Biochemist: Which surface of the target, a SiaC family regulatory phosphoprotein domain from Salinivirgaceae, does this nanobody cover?

The target sequence is: MIFNEGDHHKPSIKFDKETGTLSVTGSSYPENAEKVYYPVLDWLSEFDFGQTPKMILHISLKYYNTATSKKLFEIIKKYNQAWKNGQKTEIRWEYMSDDEDMFESGRYYSELVEVPFHFIEIPD

The starting nanobody is: QVQLVESGGGLVQAGGSLRLSCAASGFTIDDYVGYWYRQAPGKEREWVAAILPGGDITRYADSVKGRFTISRDNAKNTVYLQMNSLKPEDTAVYYCNVQKLGREPGGLSYWGQGTQVTVSA

Backbone model:
Amino acid sequence: MIFNEGDHHKPSIKFDKETGTLSVTGSSYPENAEKVYYPVLDWLSEFDFGQTPKMILHISLKYYNTATSKKLFEIIKKYNQAWKNGQKTEIRWEYMSDDEDMFESGRYYSELVEVPFHFIEIPD
Amino acid sequence: QVQLVESGGGLVQAGGSLRLSCAASGFTIDDYVGYWYRQAPGKEREWVAAILPGGDITRYADSVKGRFTISRDNAKNTVYLQMNSLKPEDTAVYYCNVQKLGREPGGLSYWGQGTQVTVSA
Repeated sequence: MIFNEGDHHKPSIKFDKETGTLSVTGSSYPENAEKVYYPVLDWLSEFDFGQTPKMILHISLKYYNTATSKKLFEIIKKYNQAWKNGQKTEIRWEYMSDDEDMFESGRYYSELVEVPFHFIEIPD
Repeated sequence: QVQLVESGGGLVQAGGSLRLSCAASGFTIDDYVGYWYRQAPGKEREWVAAILPGGDITRYADSVKGRFTISRDNAKNTVYLQMNSLKPEDTAVYYCNVQKLGREPGGLSYWGQGTQVTVSA
């Protein structure tokens, strides 16, 4: 399922039902973050987090702005709430090894949630 | 004893193919990210490919995109690197590395001893 194909300003947002993975990939600084993220947030509002396999949120962004930061947290909170309700969810934060700012951005979110939050380093 | 062992290296002519294997023993790789690195003589070690747990997400260095394919078989506790269209520039010692998923970077990580790949003109 594809929520957004992605371009220079907007991330690719896709769900793979075989792996249970919602992926947000690329760069995100759209003019209107609400329009980019509303479809996936609306879809998540009725989403069954109790499915098999485990429901994974995979964030792989090279850059994102403040408006995106707020939308990412809305998504992250849905995965966290499902975890607190006893469902198996997990967040994976991918970052380039030389990008300390992206790593620290992920650490910030990880400290605000109880859901398993794992870091994936991609060497460059 | 915890161990990663690479195999499948050797001598091959340019344009040829090799398949590297990285077998883990003493632990399971299910929750580990798999990596391949290589180091040519006189050069720094460079990253080649990565594969996430589950096997559906892969990443490649630009120098190998389209020629190399990383894969994993968790039932065999093994990570693979299929190398096609090999070039003399691919000559290096290839190292397998796995890193456990965790809330902090620098969690459990294991390295193999390396396997030599030599590509002749």

Structural biologist: Mostly a sheet around the target's last strand, F117 to I122, plus nearby loops and a helix bearing F103, R107 and S110. Numbering is sequential along each chain, with no antibody scheme. Every structure and effect here comes from prediction rather than measurement.

Biochemist: How does the nanobody's G102S mutant fare against the starting design?

Structural biologist: It is predicted to fare better and becomes the reference. This CDR3 position makes a backbone-to-backbone hydrogen bond with target F119 both before and after. The contacts don't explain the gain, though serine may steady the loop by being less flexible than glycine.

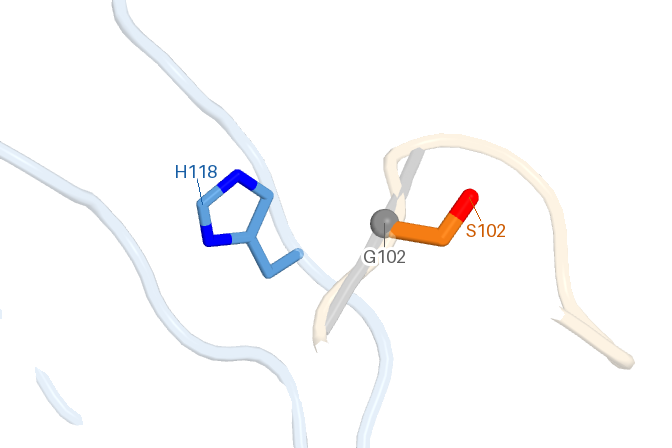
G102S beside target H118, with the old side chain gray, the new one orange and target residues blue. Here and below, any dashes link polar atoms that lie close in one sampled model; only those that persist from model to model count as bonds in the text.

Biochemist: Is binding better after S102L?

Structural biologist: No, it is predicted to be far worse. Serine's backbone paired with target F119, whereas the leucine mutant has no reliable placement. A bulky side chain may obstruct that close approach.

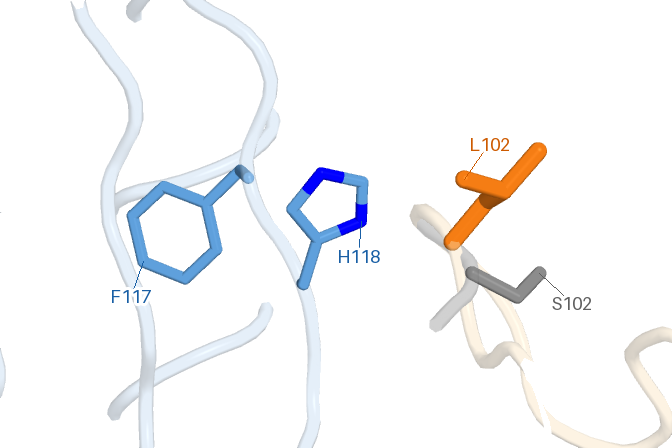
S102L with target F117 and H118.

Biochemist: What's the effect of L108D?

Structural biologist: Neutral, in the prediction, so leucine stays. Neither side chain keeps in contact with the target from this CDR3 position, which probably explains why the added charge matters little.

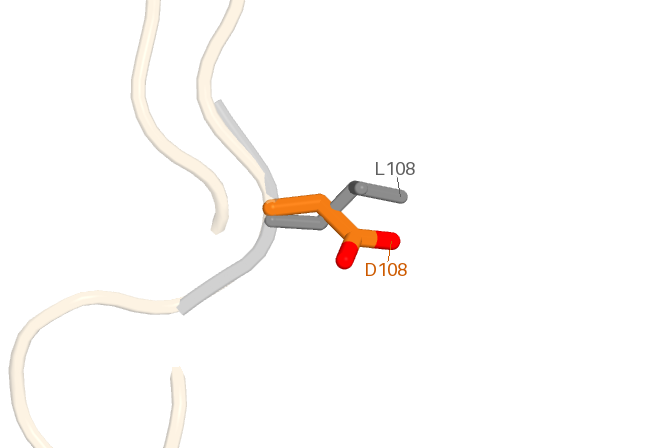
L108D, with no target residue near enough to show.

Biochemist: How does R103V compare with the reference?

Structural biologist: It is predicted to fare far worse. The CDR3 arginine hydrogen-bonds to the backbone of target S110 and V115, while valine merely grazes F117, H118 and F119. Valine has neither the reach nor the side-chain donors to replace those bonds.

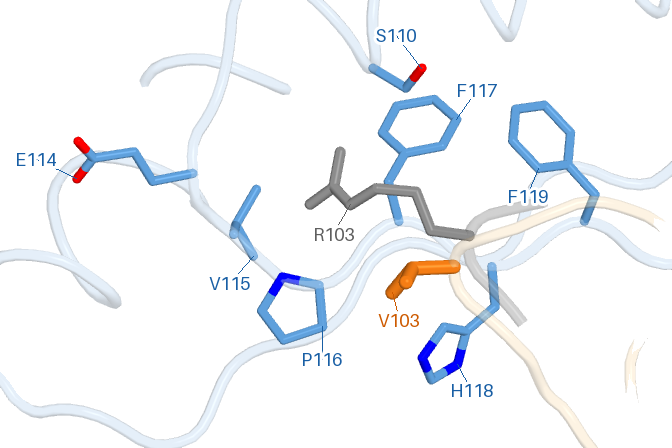
R103V with target S110, V115 and F117 to F119.

Biochemist: Does L52G improve binding?

Structural biologist: No, predicted binding is much worse. This CDR2 leucine rests against target I120. With glycine, the nanobody docks differently, and the position only brushes target F73 and L112. The hydrophobic cover over I120 seems to help fix the orientation.

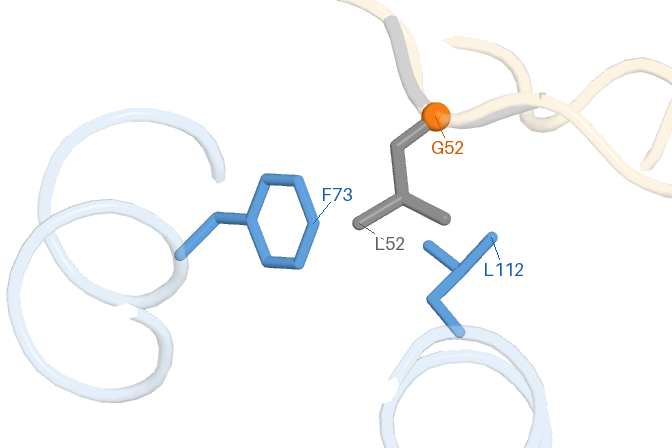
L52G with target F73 and L112, the two binders superimposed.

Biochemist: And the effect of G34A?

Structural biologist: Neutral, as modelled, so the reference is unchanged. This CDR1 position has no lasting target contact as glycine or alanine, and the extra methyl appears to be tolerated.

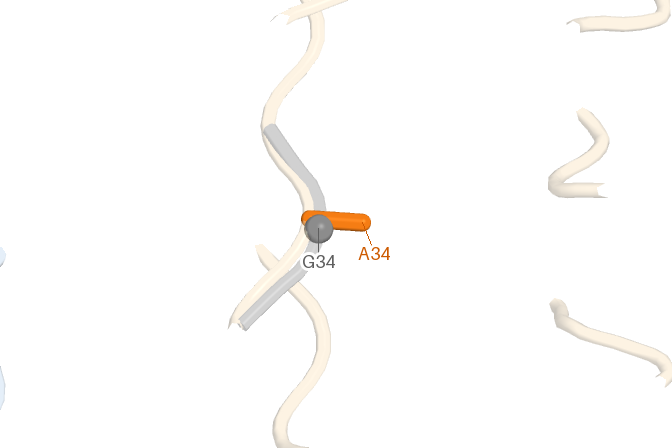
G34A, with no target residue within drawing range.

Biochemist: How does the L101F mutant fare?

Structural biologist: Far worse, by prediction. In CDR3, leucine lies against target H118 and I120, but phenylalanine leaves the complex without a trustworthy arrangement. Both are hydrophobic, so the rigid, larger ring may simply fit badly.

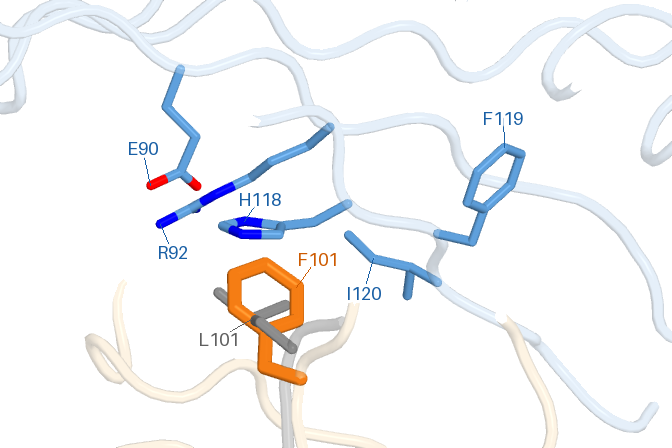
L101F with target R92, H118, F119 and I120.

Biochemist: Is binding better with P105Y?

Structural biologist: No, it is expected to be far worse. The CDR3 proline sits against target F103 on the helix, and with tyrosine the docking becomes uncertain. Proline offers a compact nonpolar surface and restrains the backbone, and either could be what is missed.

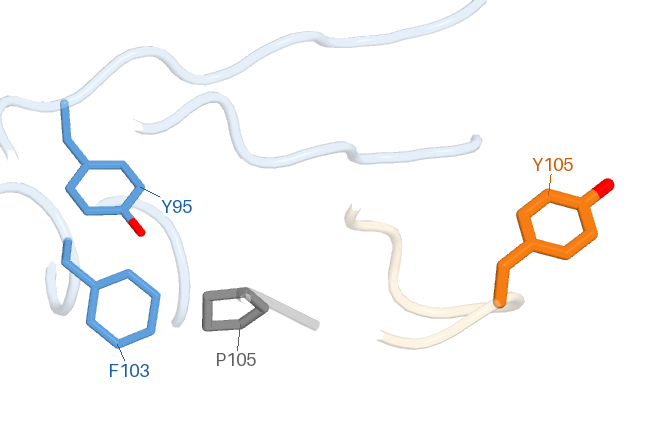
P105Y overlaid on the reference pose, with target Y95 and F103.

Biochemist: What effect does V33D have?

Structural biologist: A strongly negative one, in the prediction. This CDR1 valine also touches target I120, and the aspartate mutant finds no convincing pose. Burying a charge against isoleucine is probably too costly.

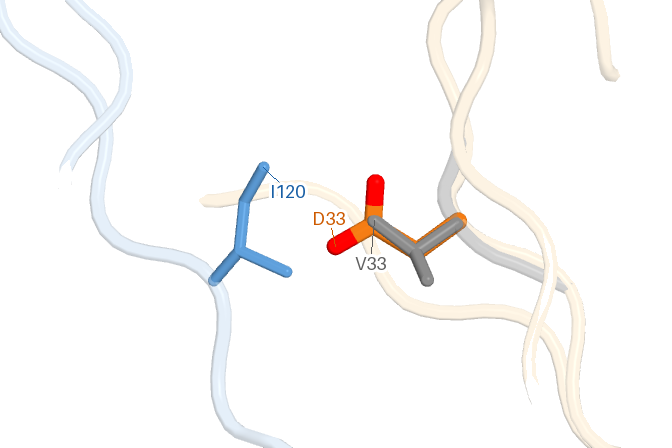
V33D overlaid on the reference pose, with target I120.

Biochemist: How does I57L fare against the reference?

Structural biologist: It is predicted to fare worse. Either side chain leans on target H58 from CDR2, and framework W47 even gains contact with target D124. The contacts don't account for the loss, though isoleucine's branching may suit the local backbone better.

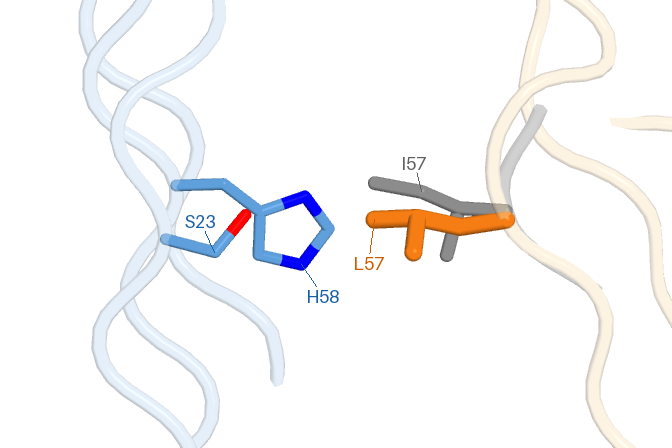
I57L with target S23 and H58.

Biochemist: Is Y35K an improvement?

Structural biologist: No, computed binding is far worse. The CDR1 tyrosine hydrogen-bonds to the backbone of target E121 and lies against P123. With lysine, no dependable pose emerges. Lysine can donate a hydrogen bond, but it lacks the flat ring that probably suits the proline.

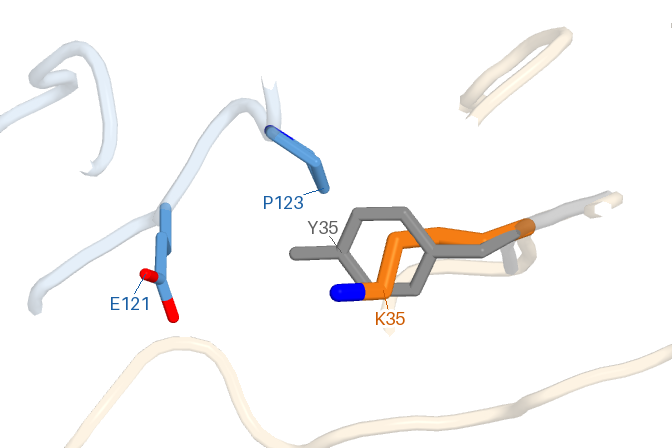
Y35K overlaid on the reference pose, with target E121 and P123.

Biochemist: What's the combined effect of G34A, L52I, E104Y and G107S?

Structural biologist: Positive, as predicted, and all four enter the reference. I52 keeps leucine's contact with target I120 and adds H58. Nanobody P53 gains a backbone hydrogen bond to target R92, and P105 now also touches target F119.

Positions 34, 104 and 107 have no persistent target contact before or after; E104's starting salt bridge with target R107 is already absent in the preceding reference. Tighter CDR2 packing is a plausible cause, but no single substitution can take the credit, and G34A alone is neutral.

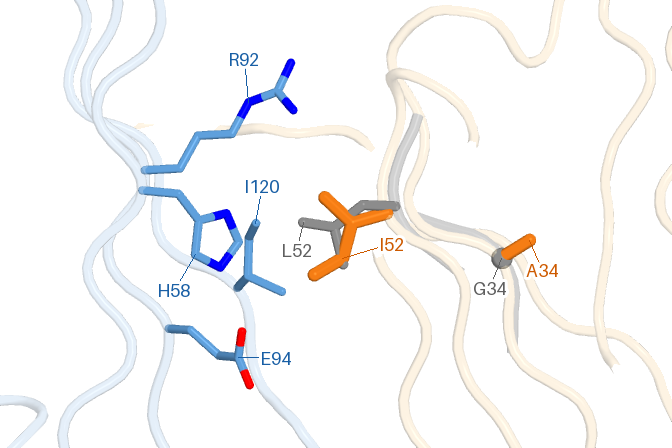
L52I and G34A with target H58, R92, E94 and I120.

Biochemist: How does a mutant with Y35H, A50F, S102Y and R103I fare?

Structural biologist: It is predicted to fare far worse, and it docks differently. Positions 35, 102 and 103 lose their hydrogen bonds to the target backbone. H35 and I103 only skim target Y108 and S105, respectively, while Y102 lies against target S69, K70 and F73. In CDR2, A50 lightly touched target I122, whereas F50 meets L112. Losing several anchors together probably explains it, though the blame can't be divided.

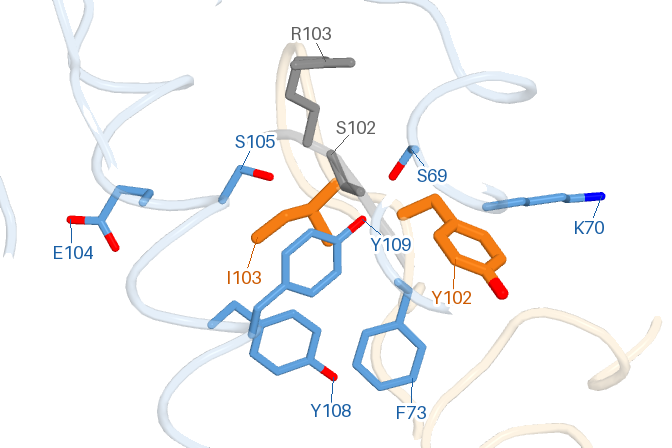
R103I and S102Y with target S69, K70, F73 and S105, the two binders superimposed.

Biochemist: Is binding better after Y35S, I57V, R59H and L101F together?

Structural biologist: No, the prediction is far worse, with no credible docking. The original residues touch target E121, P123, H58, H118 and I120, and R59 in CDR2 forms a salt bridge with target E94 while resting on I122. L101F is very damaging alone, so this says little about the other three.

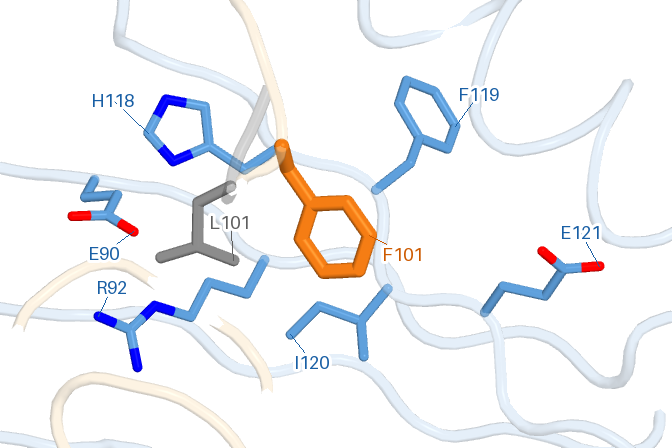
L101F overlaid on the reference pose, with target R92 and H118 to E121.

Biochemist: What's the effect of S102R, briefly?

Structural biologist: Strongly negative, as modelled. The pose shifts, and the backbone bond to target F119 gives way to glancing contact with F117, H118 and F119. Nanobody R103 loses its bond to target V115, and P105 leaves target F103 and F119. Together with leucine and tyrosine here, this suggests that large side chains dislodge CDR3.

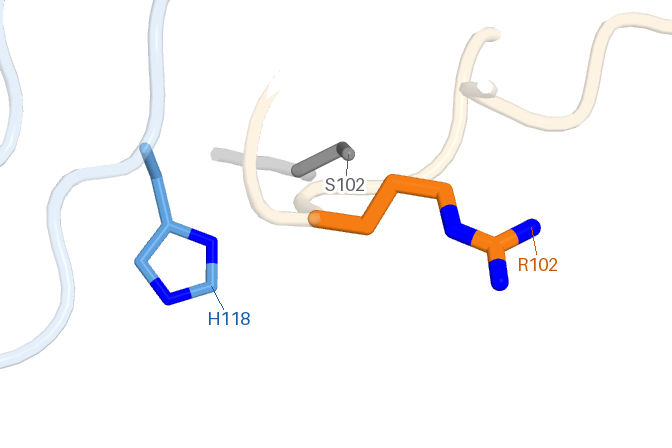
S102R beside target H118.

Biochemist: How does D56G fare against the reference?

Structural biologist: It is predicted to fare better and is kept. In the starting design, this CDR2 aspartate hydrogen-bonds to target T19 but sits near the like-charged D16. In the reference it has no stable contact, and neither does glycine, so the contacts leave the gain unexplained. Relief of repulsion or an easier turn could contribute.

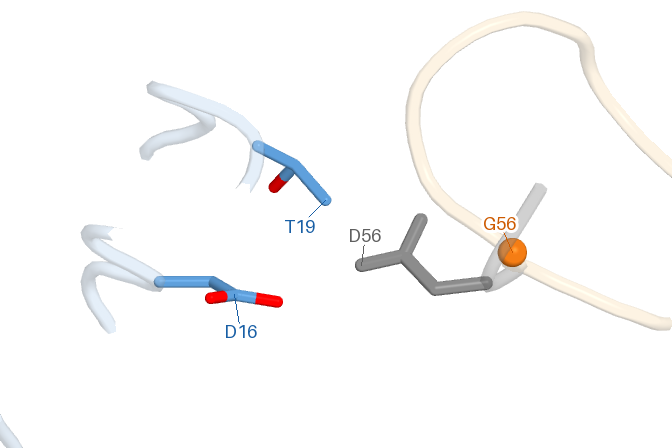
D56G with target D16 and T19.

Biochemist: Which design is best overall?

Structural biologist: That last mutant, carrying G34A, L52I, D56G, G102S, E104Y and G107S. It is predicted to bind far better than the start, with a confidently modelled interface.

Its sequence is: QVQLVESGGGLVQAGGSLRLSCAASGFTIDDYVAYWYRQAPGKEREWVAAIIPGGGITRYADSVKGRFTISRDNAKNTVYLQMNSLKPEDTAVYYCNVQKLSRYPGSLSYWGQGTQVTVSA

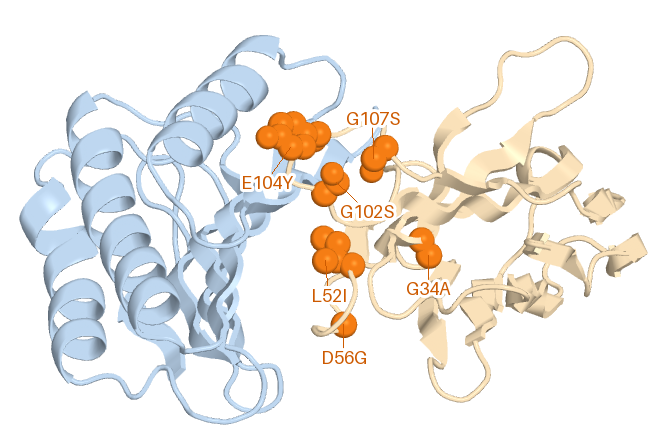
The whole final complex, with the target pale blue, the binder pale orange and side chains that differ from the start as orange spheres.

Biochemist: So what does this target want from a binder?

Structural biologist: The predictions favor aliphatic side chains around target I120, supplied by nanobody V33, I52 and L101, with isoleucine at 57 against target H58. Nanobody Y35, Y37 and W47 give target P123 an aromatic surround, and Y35 also bonds to the target's E121 backbone. Nanobody R59 pairs with target E94, though its contribution is never isolated.

In CDR3, they favor a small residue at 102, serine over glycine, whose backbone pairs with target F119. Arginine at 103 reaches the backbone of target S110 and V115, and proline at 105 fits against target F103 and F119. Glycine is preferred to aspartate at 56, while 34 and 108 tolerate the changes tried.

The things to avoid are bulk at 102, large aromatics at 101 or 105, charge at 33, loss of the side chain at 52, and giving up the backbone-binding side chains of Y35 or R103.